# Shaping a nanobody against a fungal NAD(P)-binding protein

A lysine projects from a helix of the target, an NAD(P)-binding protein from the Pleosporaceae, and meets two acidic side chains and the backbone of the starting nanobody. From there the site runs along the helix face and across neighbouring loops. All structures and binding effects described here are computed estimates that only experiments could confirm.

Target sequence: MEVNVRICAWADDDAGAVNLAAISGNKALVEDHDHDNYKKVFAVNVKGMFLCMAAELRSMHPTSKGGQGGSIVNAASTAGLVGKEGSSIYCASKHAVIGLTKAAAREQSKTGIRINAIAPSFGDTPHLDAFDIENGFTPPNNAVLGRVPSPEQVAKVIQFLLSSDASFVTGSVWQVDGGALC

Starting nanobody: QVQLVESGGGLVQPGGSLRLSCAASGFNMNYYVMNWVRQPPGKGLEWVSGIWTALGVTTYADSVEGRFTIIRDNDKKMVYLQMTSLKTEDTAVYYCAREKLGIVGLNRSEELVEGQGTQVTVSS

Predicted structure:
Amino acid sequence: MEVNVRICAWADDDAGAVNLAAISGNKALVEDHDHDNYKKVFAVNVKGMFLCMAAELRSMHPTSKGGQGGSIVNAASTAGLVGKEGSSIYCASKHAVIGLTKAAAREQSKTGIRINAIAPSFGDTPHLDAFDIENGFTPPNNAVLGRVPSPEQVAKVIQFLLSSDASFVTGSVWQVDGGALC
Amino acid sequence: QVQLVESGGGLVQPGGSLRLSCAASGFNMNYYVMNWVRQPPGKGLEWVSGIWTALGVTTYADSVEGRFTIIRDNDKKMVYLQMTSLKTEDTAVYYCAREKLGIVGLNRSEELVEGQGTQVTVSS
């Protein structure tokens, strides 16, 4: 995934956009989270995503050159589908990305614009960190394929969702997690 | 070749104002959140404010919201911190830091403090 994925940027034509940028924030129990960490995570992962998507939609709509339809892929996470100990603020931000994706997709019935999210299993580590040890947590070993996806594997799913081959796919959340949540 | 050079600190009375500057070079600011962090005497680093330079999205710590304003000038490769209504608790060394944005599916974000900082002292 080191390929030309733009942060809040257009693909090579007006038909596609990819919104992948995020920050992870700190781990803490809910009651111990720093308000400043909450503000940073939501500003990037939620407000930034919203602003990017709003700008991309304005560029794709008929009030620009002909309104040809388009495709937007937003990066959620498996953390946008389930909870993870210590990552409550991050999980909330990724659930919000999914909410934004679905709502925006529903609005596009007359434009032909498709809007989907991916949910990769990136961000999990195989090692216990100090937070996990202190609180007695263990990372689940739950990917059927036994590993996290490579950047290239994630990129191929994004490319498919941007392409006309996915012309009937909108409002969806595509897990790219090797079966971790199945 | 990455450089972040902070300036504009000084001695000011409570209620006063200062504007800090951060000159950035050697990297593309569009891929970063530019942060101000500070180190009060005898304490660790604490985050003050950030701006996602590509979007102009600003954030502020609770302790400074409403008093401080972070400003970018992409043409001059500058980030500023306009501080007003300063309190003695704002006394610290202020650092400009860049936070590399994570790309979901590729890497995690990483904050990098690289400058010498600029001293702000608020004293009556």

Numbering is sequential along each chain and follows no antibody scheme. Each trial alters the best design so far, called the incumbent.

## CDR2 and the helix face

Trial 1 puts tyrosine in place of Trp52, in the binder's second binding loop, CDR2. Predicted affinity after this change stands far above that of the starting design. Tryptophan spans the target's loop residues Ile7 and Ala21 and its helix residues Val44 and Gly48, whereas tyrosine rests on the helix pair alone. Glycine has no side chain, so it leaves a flat patch that can accommodate a ring.

Elsewhere, binder Glu99 gains contact with target Ile23, and binder Glu111 forms a salt bridge with target Lys40. Binder Val57 leaves target Ala43, while binder Val104 loses its contact with target Ala75 and its backbone hydrogen bond to target Leu20. The smaller ring may let the interface settle more comfortably despite these losses. Tyr52 is carried forward.

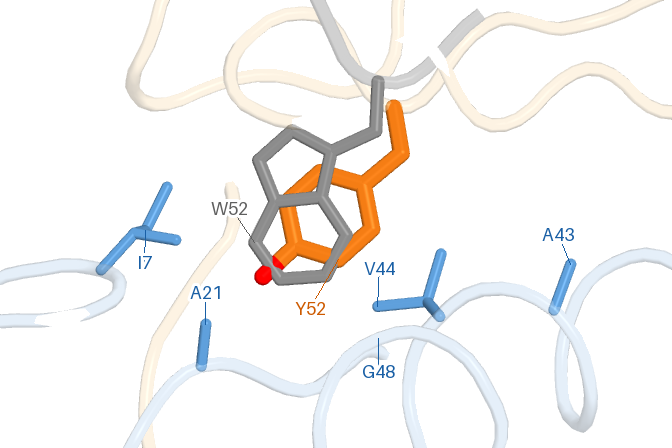
Tyrosine in place of Trp52 near target Val44 and Gly48, with the old side chain gray, the new one orange and target residues blue. Throughout, dashed lines are the polar contacts of just the one model drawn; the description keeps to bonds found in a majority of the models.

Trial 2 tries glutamine in place of the binder's Tyr52: a far worse binder, by prediction. The pose shifts, and glutamine only grazes target Ile7 and Val44. Binder Val57 and Thr59 both come to rest on target Ala43, but this apparently cannot make up for trading a broad ring for a flexible, polar side chain.

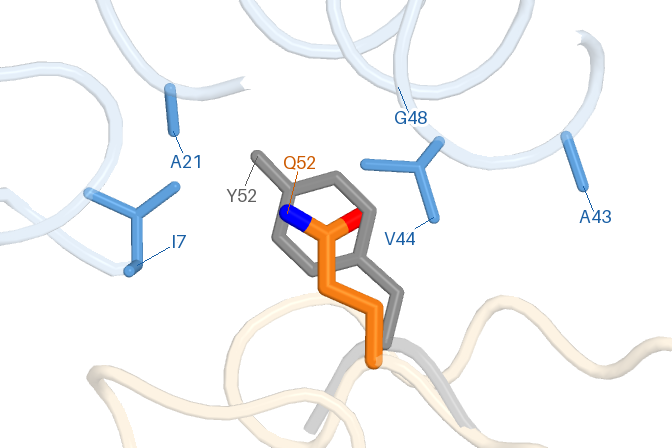
Glutamine in place of Tyr52, beside target Ile7, Ala43, Val44 and Gly48.

## CDR1, CDR3 and the target's loops

Trial 3 gives the binder arginine in place of Asn30, threonine in place of Tyr31, serine in place of Thr59 and tyrosine in place of Gly105. Computed binding is sharply down against the incumbent. The original residues make only glancing contacts: the CDR1 pair with target Ile7, Thr59 with the helix, and Gly105, in CDR3, with target Phe122. The variant cannot be placed reliably on the target. Losing a glycine may restrict CDR3, but the contacts single out no cause.

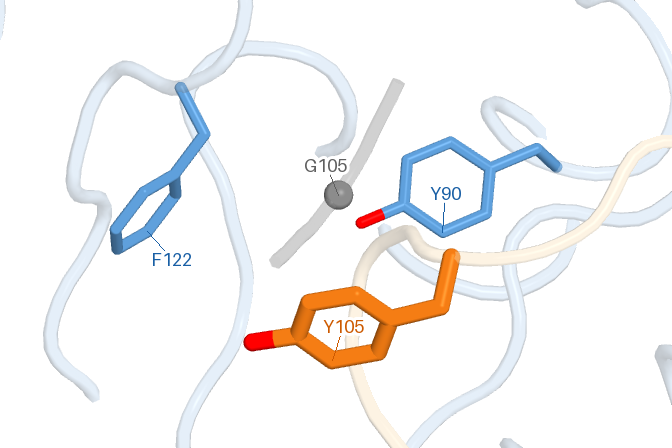
Tyrosine in place of Gly105, overlaid on the incumbent's pose near target Tyr90 and Phe122.

In trial 4, the model suggests that tyrosine in place of the binder's Leu101 lowers affinity greatly. This CDR3 leucine nestles against target Ile7 and Ala21, both nonpolar. No dependable bound structure emerges for the variant, so one can only infer that a longer, rigid ring with a polar tip fits this spot poorly.

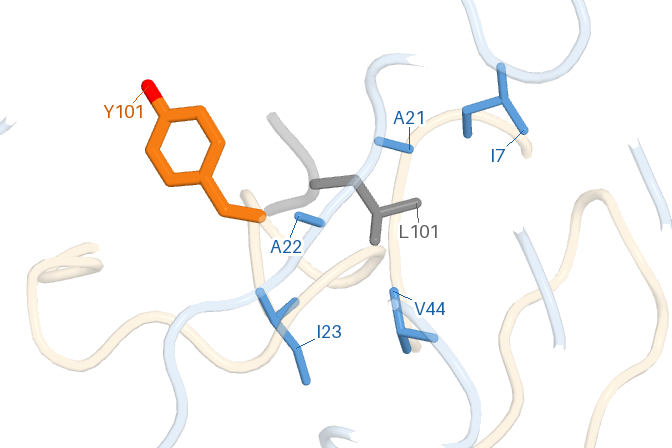
Tyrosine in place of Leu101, overlaid on the incumbent's pose near target Ile7 and Ala21.

Trial 5 combines proline in place of Gly102, serine in place of Gly105, tyrosine in place of Arg108 and glycine in place of Ser109, all in CDR3. Expected affinity falls far below the incumbent's. Beforehand, Gly102 makes a backbone-to-backbone hydrogen bond with target Ala22, Ser109 bonds to target Ser24, and Arg108 has no lasting partner. Proline lacks a backbone NH and glycine lacks serine's hydroxyl, so both bonds could be at risk. With the new pose uncertain, neither change can be blamed individually.

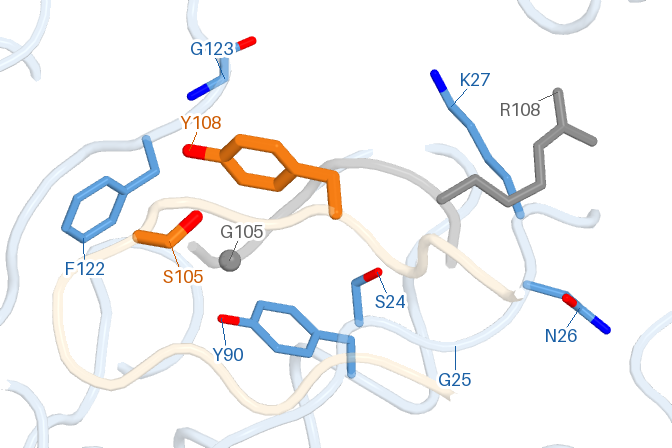
Tyrosine in place of Arg108 and serine in place of Gly105, overlaid on the incumbent's pose near target Ser24 and Phe122.

## Where the helix meets the loops

Trial 6 tests histidine in place of the binder's Tyr52, giving a much weaker predicted binder. Histidine leans on target Ile7 instead of Val44 and Gly48, while binder Ser109 picks up target Ile23. Being aromatic is apparently not enough here: this smaller, more polar ring seems unable to cover the helix as tyrosine does.

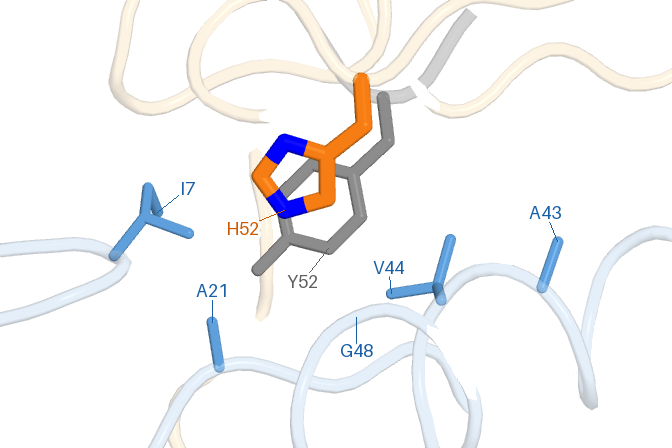
Histidine in place of Tyr52, with target Ile7, Val44 and Gly48.

Trial 7 places aspartate in place of Tyr52, phenylalanine in place of Leu55, valine in place of Glu99 and proline in place of Leu106 on the binder. Modelled binding is down steeply relative to the incumbent, and no trustworthy pose results. In the incumbent, Tyr52 and Leu55 together cover target Val44, Gly48 and Cys52, and Glu99 pairs with target Lys40. The changes bring charge and bulk to a nonpolar patch, remove a salt-bridging acid and stiffen CDR3. Any of these could contribute.

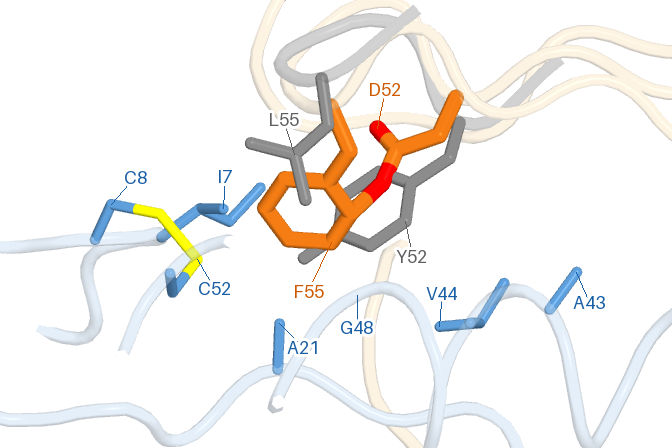
Phenylalanine in place of Leu55 and aspartate in place of Tyr52, overlaid on the incumbent's pose near target Val44, Gly48 and Cys52.

Trial 8 gives the binder valine in place of Ala54, phenylalanine in place of Leu101, tyrosine in place of Leu106 and asparagine in place of Ser109. Per the model, this probably lowers affinity by a wide margin. Each side chain grows, including Ala54 at the edge of target Ile7 and Leu101 against target Ile7 and Ala21. The ring at position 101 recalls trial 4, but crowding remains a guess, since the changes arrive together and the bound arrangement is unresolved.

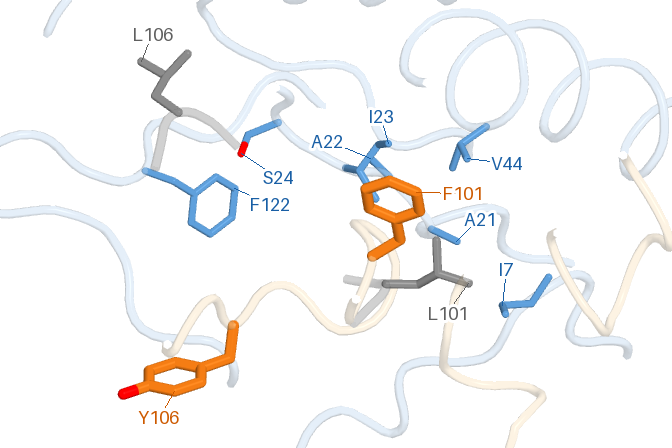
Tyrosine in place of Leu106 and phenylalanine in place of Leu101, overlaid on the incumbent's pose near target Ile7, Ala21 and Phe122.

## The flanks of the site

Trial 9 puts isoleucine in place of Val57 in CDR2, with leucine in place of Ile103, methionine in place of Val104 and glycine in place of Arg108 in CDR3. Predicted affinity stands above that of the incumbent. Where Val57 lies against target Lys47 alone, isoleucine also reaches Ala43 and Leu51 on the adjacent helical turns. Val104 merely brushes target Phe122, but the longer, flexible methionine settles among target Leu20, Ala155 and Ile158.

Binder position 103 keeps its contact with target Leu20, position 108 still has no steady partner, and the salt bridge from binder Glu111 to target Lys40 disappears. Fuller nonpolar packing at 57 and 104 is a plausible explanation, although this trial cannot apportion the credit. All four changes are carried forward.

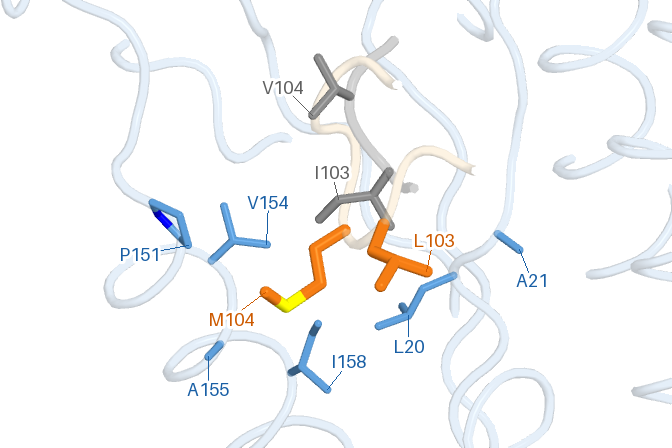
Methionine in place of Val104 and leucine in place of Ile103 near target Leu20, Ala155 and Ile158, with the earlier binder overlaid on the new pose.

Trial 10 tries glutamine in place of the binder's Tyr31: essentially no change in computed binding. In the current incumbent, this CDR1 tyrosine rests on target Ile7, which glutamine only skims. That contact seems to contribute little, a reminder that touching the target does not make a residue essential. The incumbent keeps Tyr31.

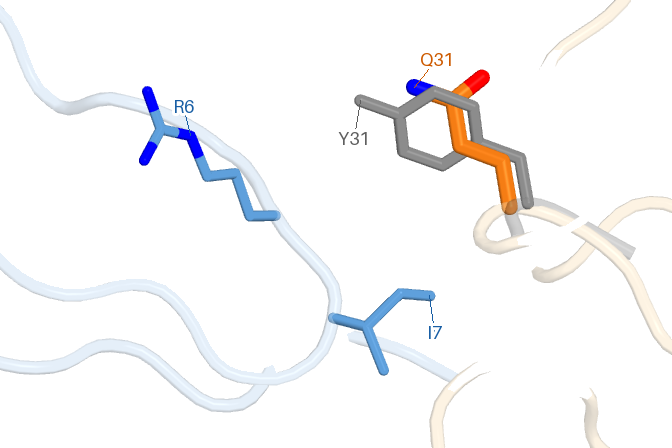
Glutamine in place of Tyr31, beside target Arg6 and Ile7.

With threonine in place of the binder's Ile57, trial 11 sends predicted binding far down against the incumbent. Threonine retains target Ala43 and Lys47 but loses Leu51. It branches like isoleucine, yet is shorter and carries a hydroxyl, so reach and nonpolar character probably both matter. Valine, also shorter, did not reach Leu51 either.

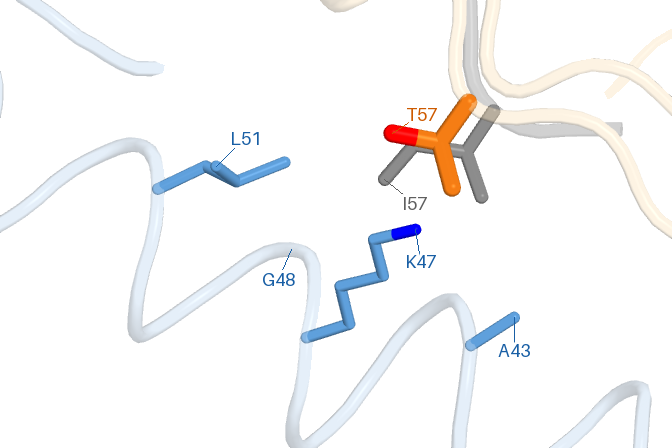
Threonine in place of Ile57, facing target Ala43, Lys47 and Leu51.

## Around the target's Ile7

Trial 12 introduces proline in place of the binder's Thr53, which the model expects to reduce affinity substantially. Threonine has no consistent target contact, whereas proline gains one with Ile7. Further along CDR2, however, Leu55 trades target Gly48 for Leu51, and Ile57 loses target Lys47. Proline's constrained backbone may reshape the loop, so that a local gain costs its neighbours their seating on the helix.

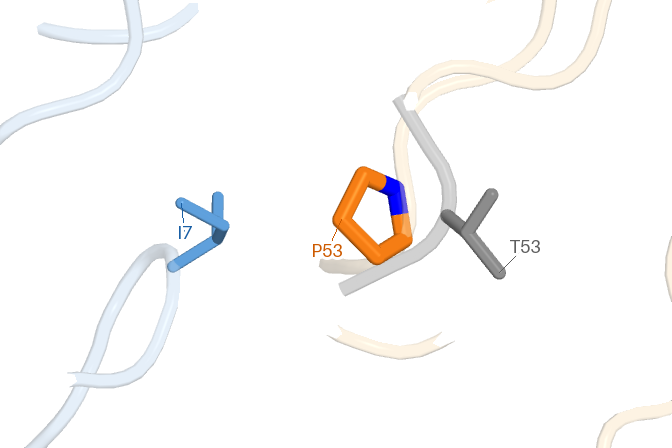
Proline in place of Thr53 near target Ile7, with the earlier binder overlaid on the new pose.

In trial 13, with histidine in place of the binder's Leu101, modelled affinity stands far below the incumbent's. Leucine here sits against target Ala21, and the variant finds no convincing placement. Together with tyrosine in trial 4, this suggests that the position suits a branched aliphatic side chain better than a flat ring bearing polar atoms.

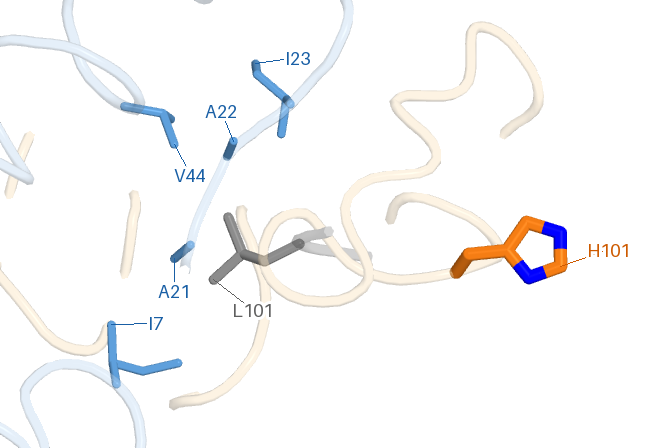
Histidine in place of Leu101, overlaid on the incumbent's pose near target Ile7, Ala21 and Ile23.

Trial 14 uses isoleucine in place of the binder's Ala54: a far poorer binder in the calculation. Alanine's methyl group fits against target Ile7 in this incumbent, while the larger isoleucine makes only slight contact. The CDR2 turn may have no room to direct extra bulk toward the target, though this small difference in contacts hardly explains so large a loss.

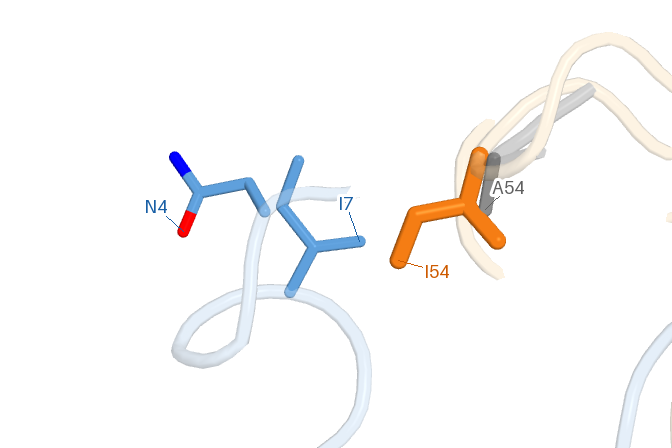
Isoleucine in place of Ala54, beside target Asn4 and Ile7.

## The loops bordering the helix face

Trial 15 puts aspartate in place of Asn107 on the binder, and predicted binding is about flat against the incumbent. Both side chains lightly touch target Ser24 and Phe122, and aspartate also brushes target Tyr90. A close approach of like charges, binder Asp62 and target Asp36, disappears without evident benefit. This lightly engaged position seems to tolerate a charge, and Asn107 stays.

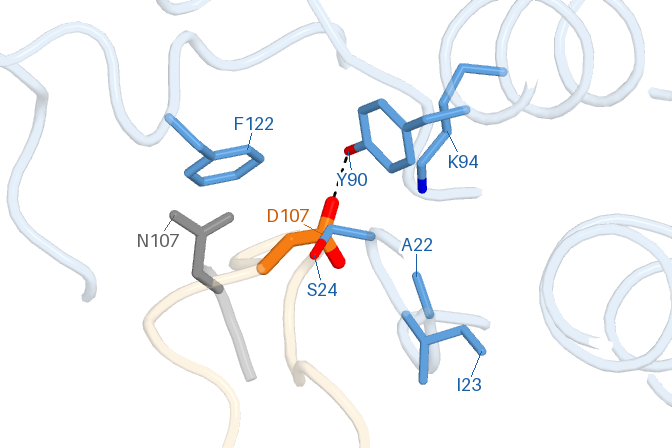
Aspartate in place of Asn107, near target Ser24, Tyr90 and Phe122.

Trial 16 tests aspartate in place of the binder's Tyr52 on its own. Per the model, it probably weakens affinity severely. Tyrosine, which in this incumbent lies on target Ile7 and Val44, gives way to an acid that forms a salt bridge with target Arg6. Binder Met104 also gains target Phe122, and binder Glu111 pairs again with target Lys40. Charged groups must shed water to pair, which may be why the new bridges fail to repay the lost ring.

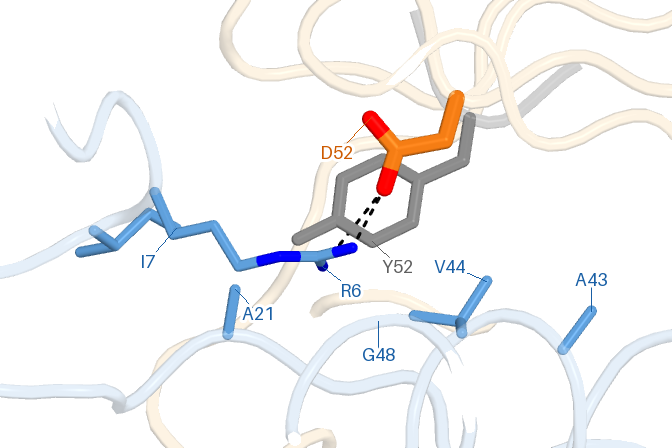
Aspartate in place of Tyr52, with target Arg6, Ile7 and Val44.

Trial 17 puts isoleucine in place of the binder's Leu103, restoring the starting residue. Expected affinity stands roughly level with the incumbent's. Both isomers rest against target Leu20, which suggests that the gain in trial 9 comes from among its other changes. Leu103 is retained.

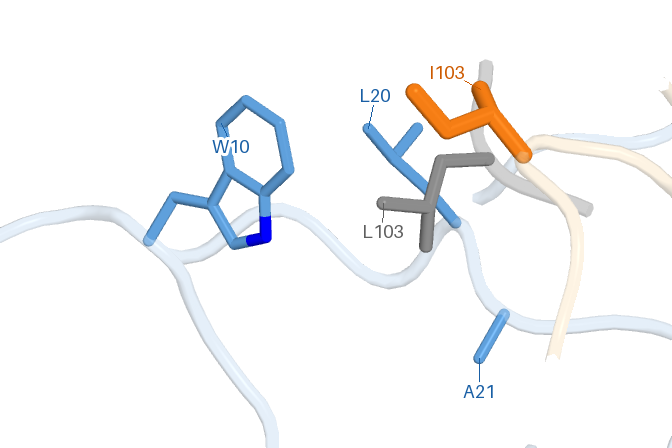
Isoleucine in place of Leu103, near target Trp10, Leu20 and Ala21.

## The whole interface

The best design overall is the one from trial 9, which differs from the start by Tyr52, Ile57, Leu103, Met104 and Gly108. Its predicted binding is far better than the starting nanobody's, and its interface is modelled with moderate confidence.

Final nanobody: QVQLVESGGGLVQPGGSLRLSCAASGFNMNYYVMNWVRQPPGKGLEWVSGIYTALGITTYADSVEGRFTIIRDNDKKMVYLQMTSLKTEDTAVYYCAREKLGLMGLNGSEELVEGQGTQVTVSS

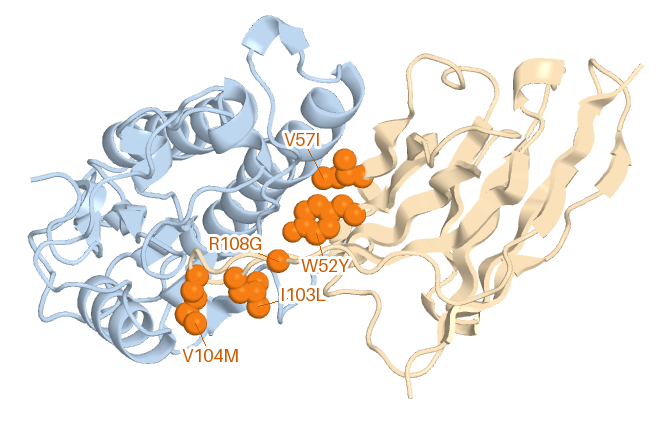
The final complex, with the target pale blue, the binder pale orange and the side chains that differ from the start as orange spheres.

The predictions favor a binder that covers the helix face with well-fitted, largely nonpolar side chains. Tyrosine is the best residue tried at binder position 52, against target Ile7 and Val44. Around it, the favored CDR2 has a small Ala54, Leu55 over target Gly48 and Cys52, and Ile57 reaching target Leu51. In CDR3, the predictions favor leucine at 101 and accept either leucine or isoleucine at 103. Met104 reaches target Ala155 and Ile158, though its benefit is never tested alone.

The favored design also keeps several starting contacts whose individual worth is untested. Binder Asp62 and Glu65 pair with target Lys39, the projecting lysine, and binder Glu99 with target Lys40. Binder Trp47 lies across target Asp36 and Lys40, and binder Gly102 bonds to the backbone of target Ala22.

The predictions argue against smaller polar or charged residues at binder position 52, rings at 101, proline at 53, bulk at 54 and threonine at 57. Positions 31 and 107 appear more forgiving, at least of the polar replacements tried.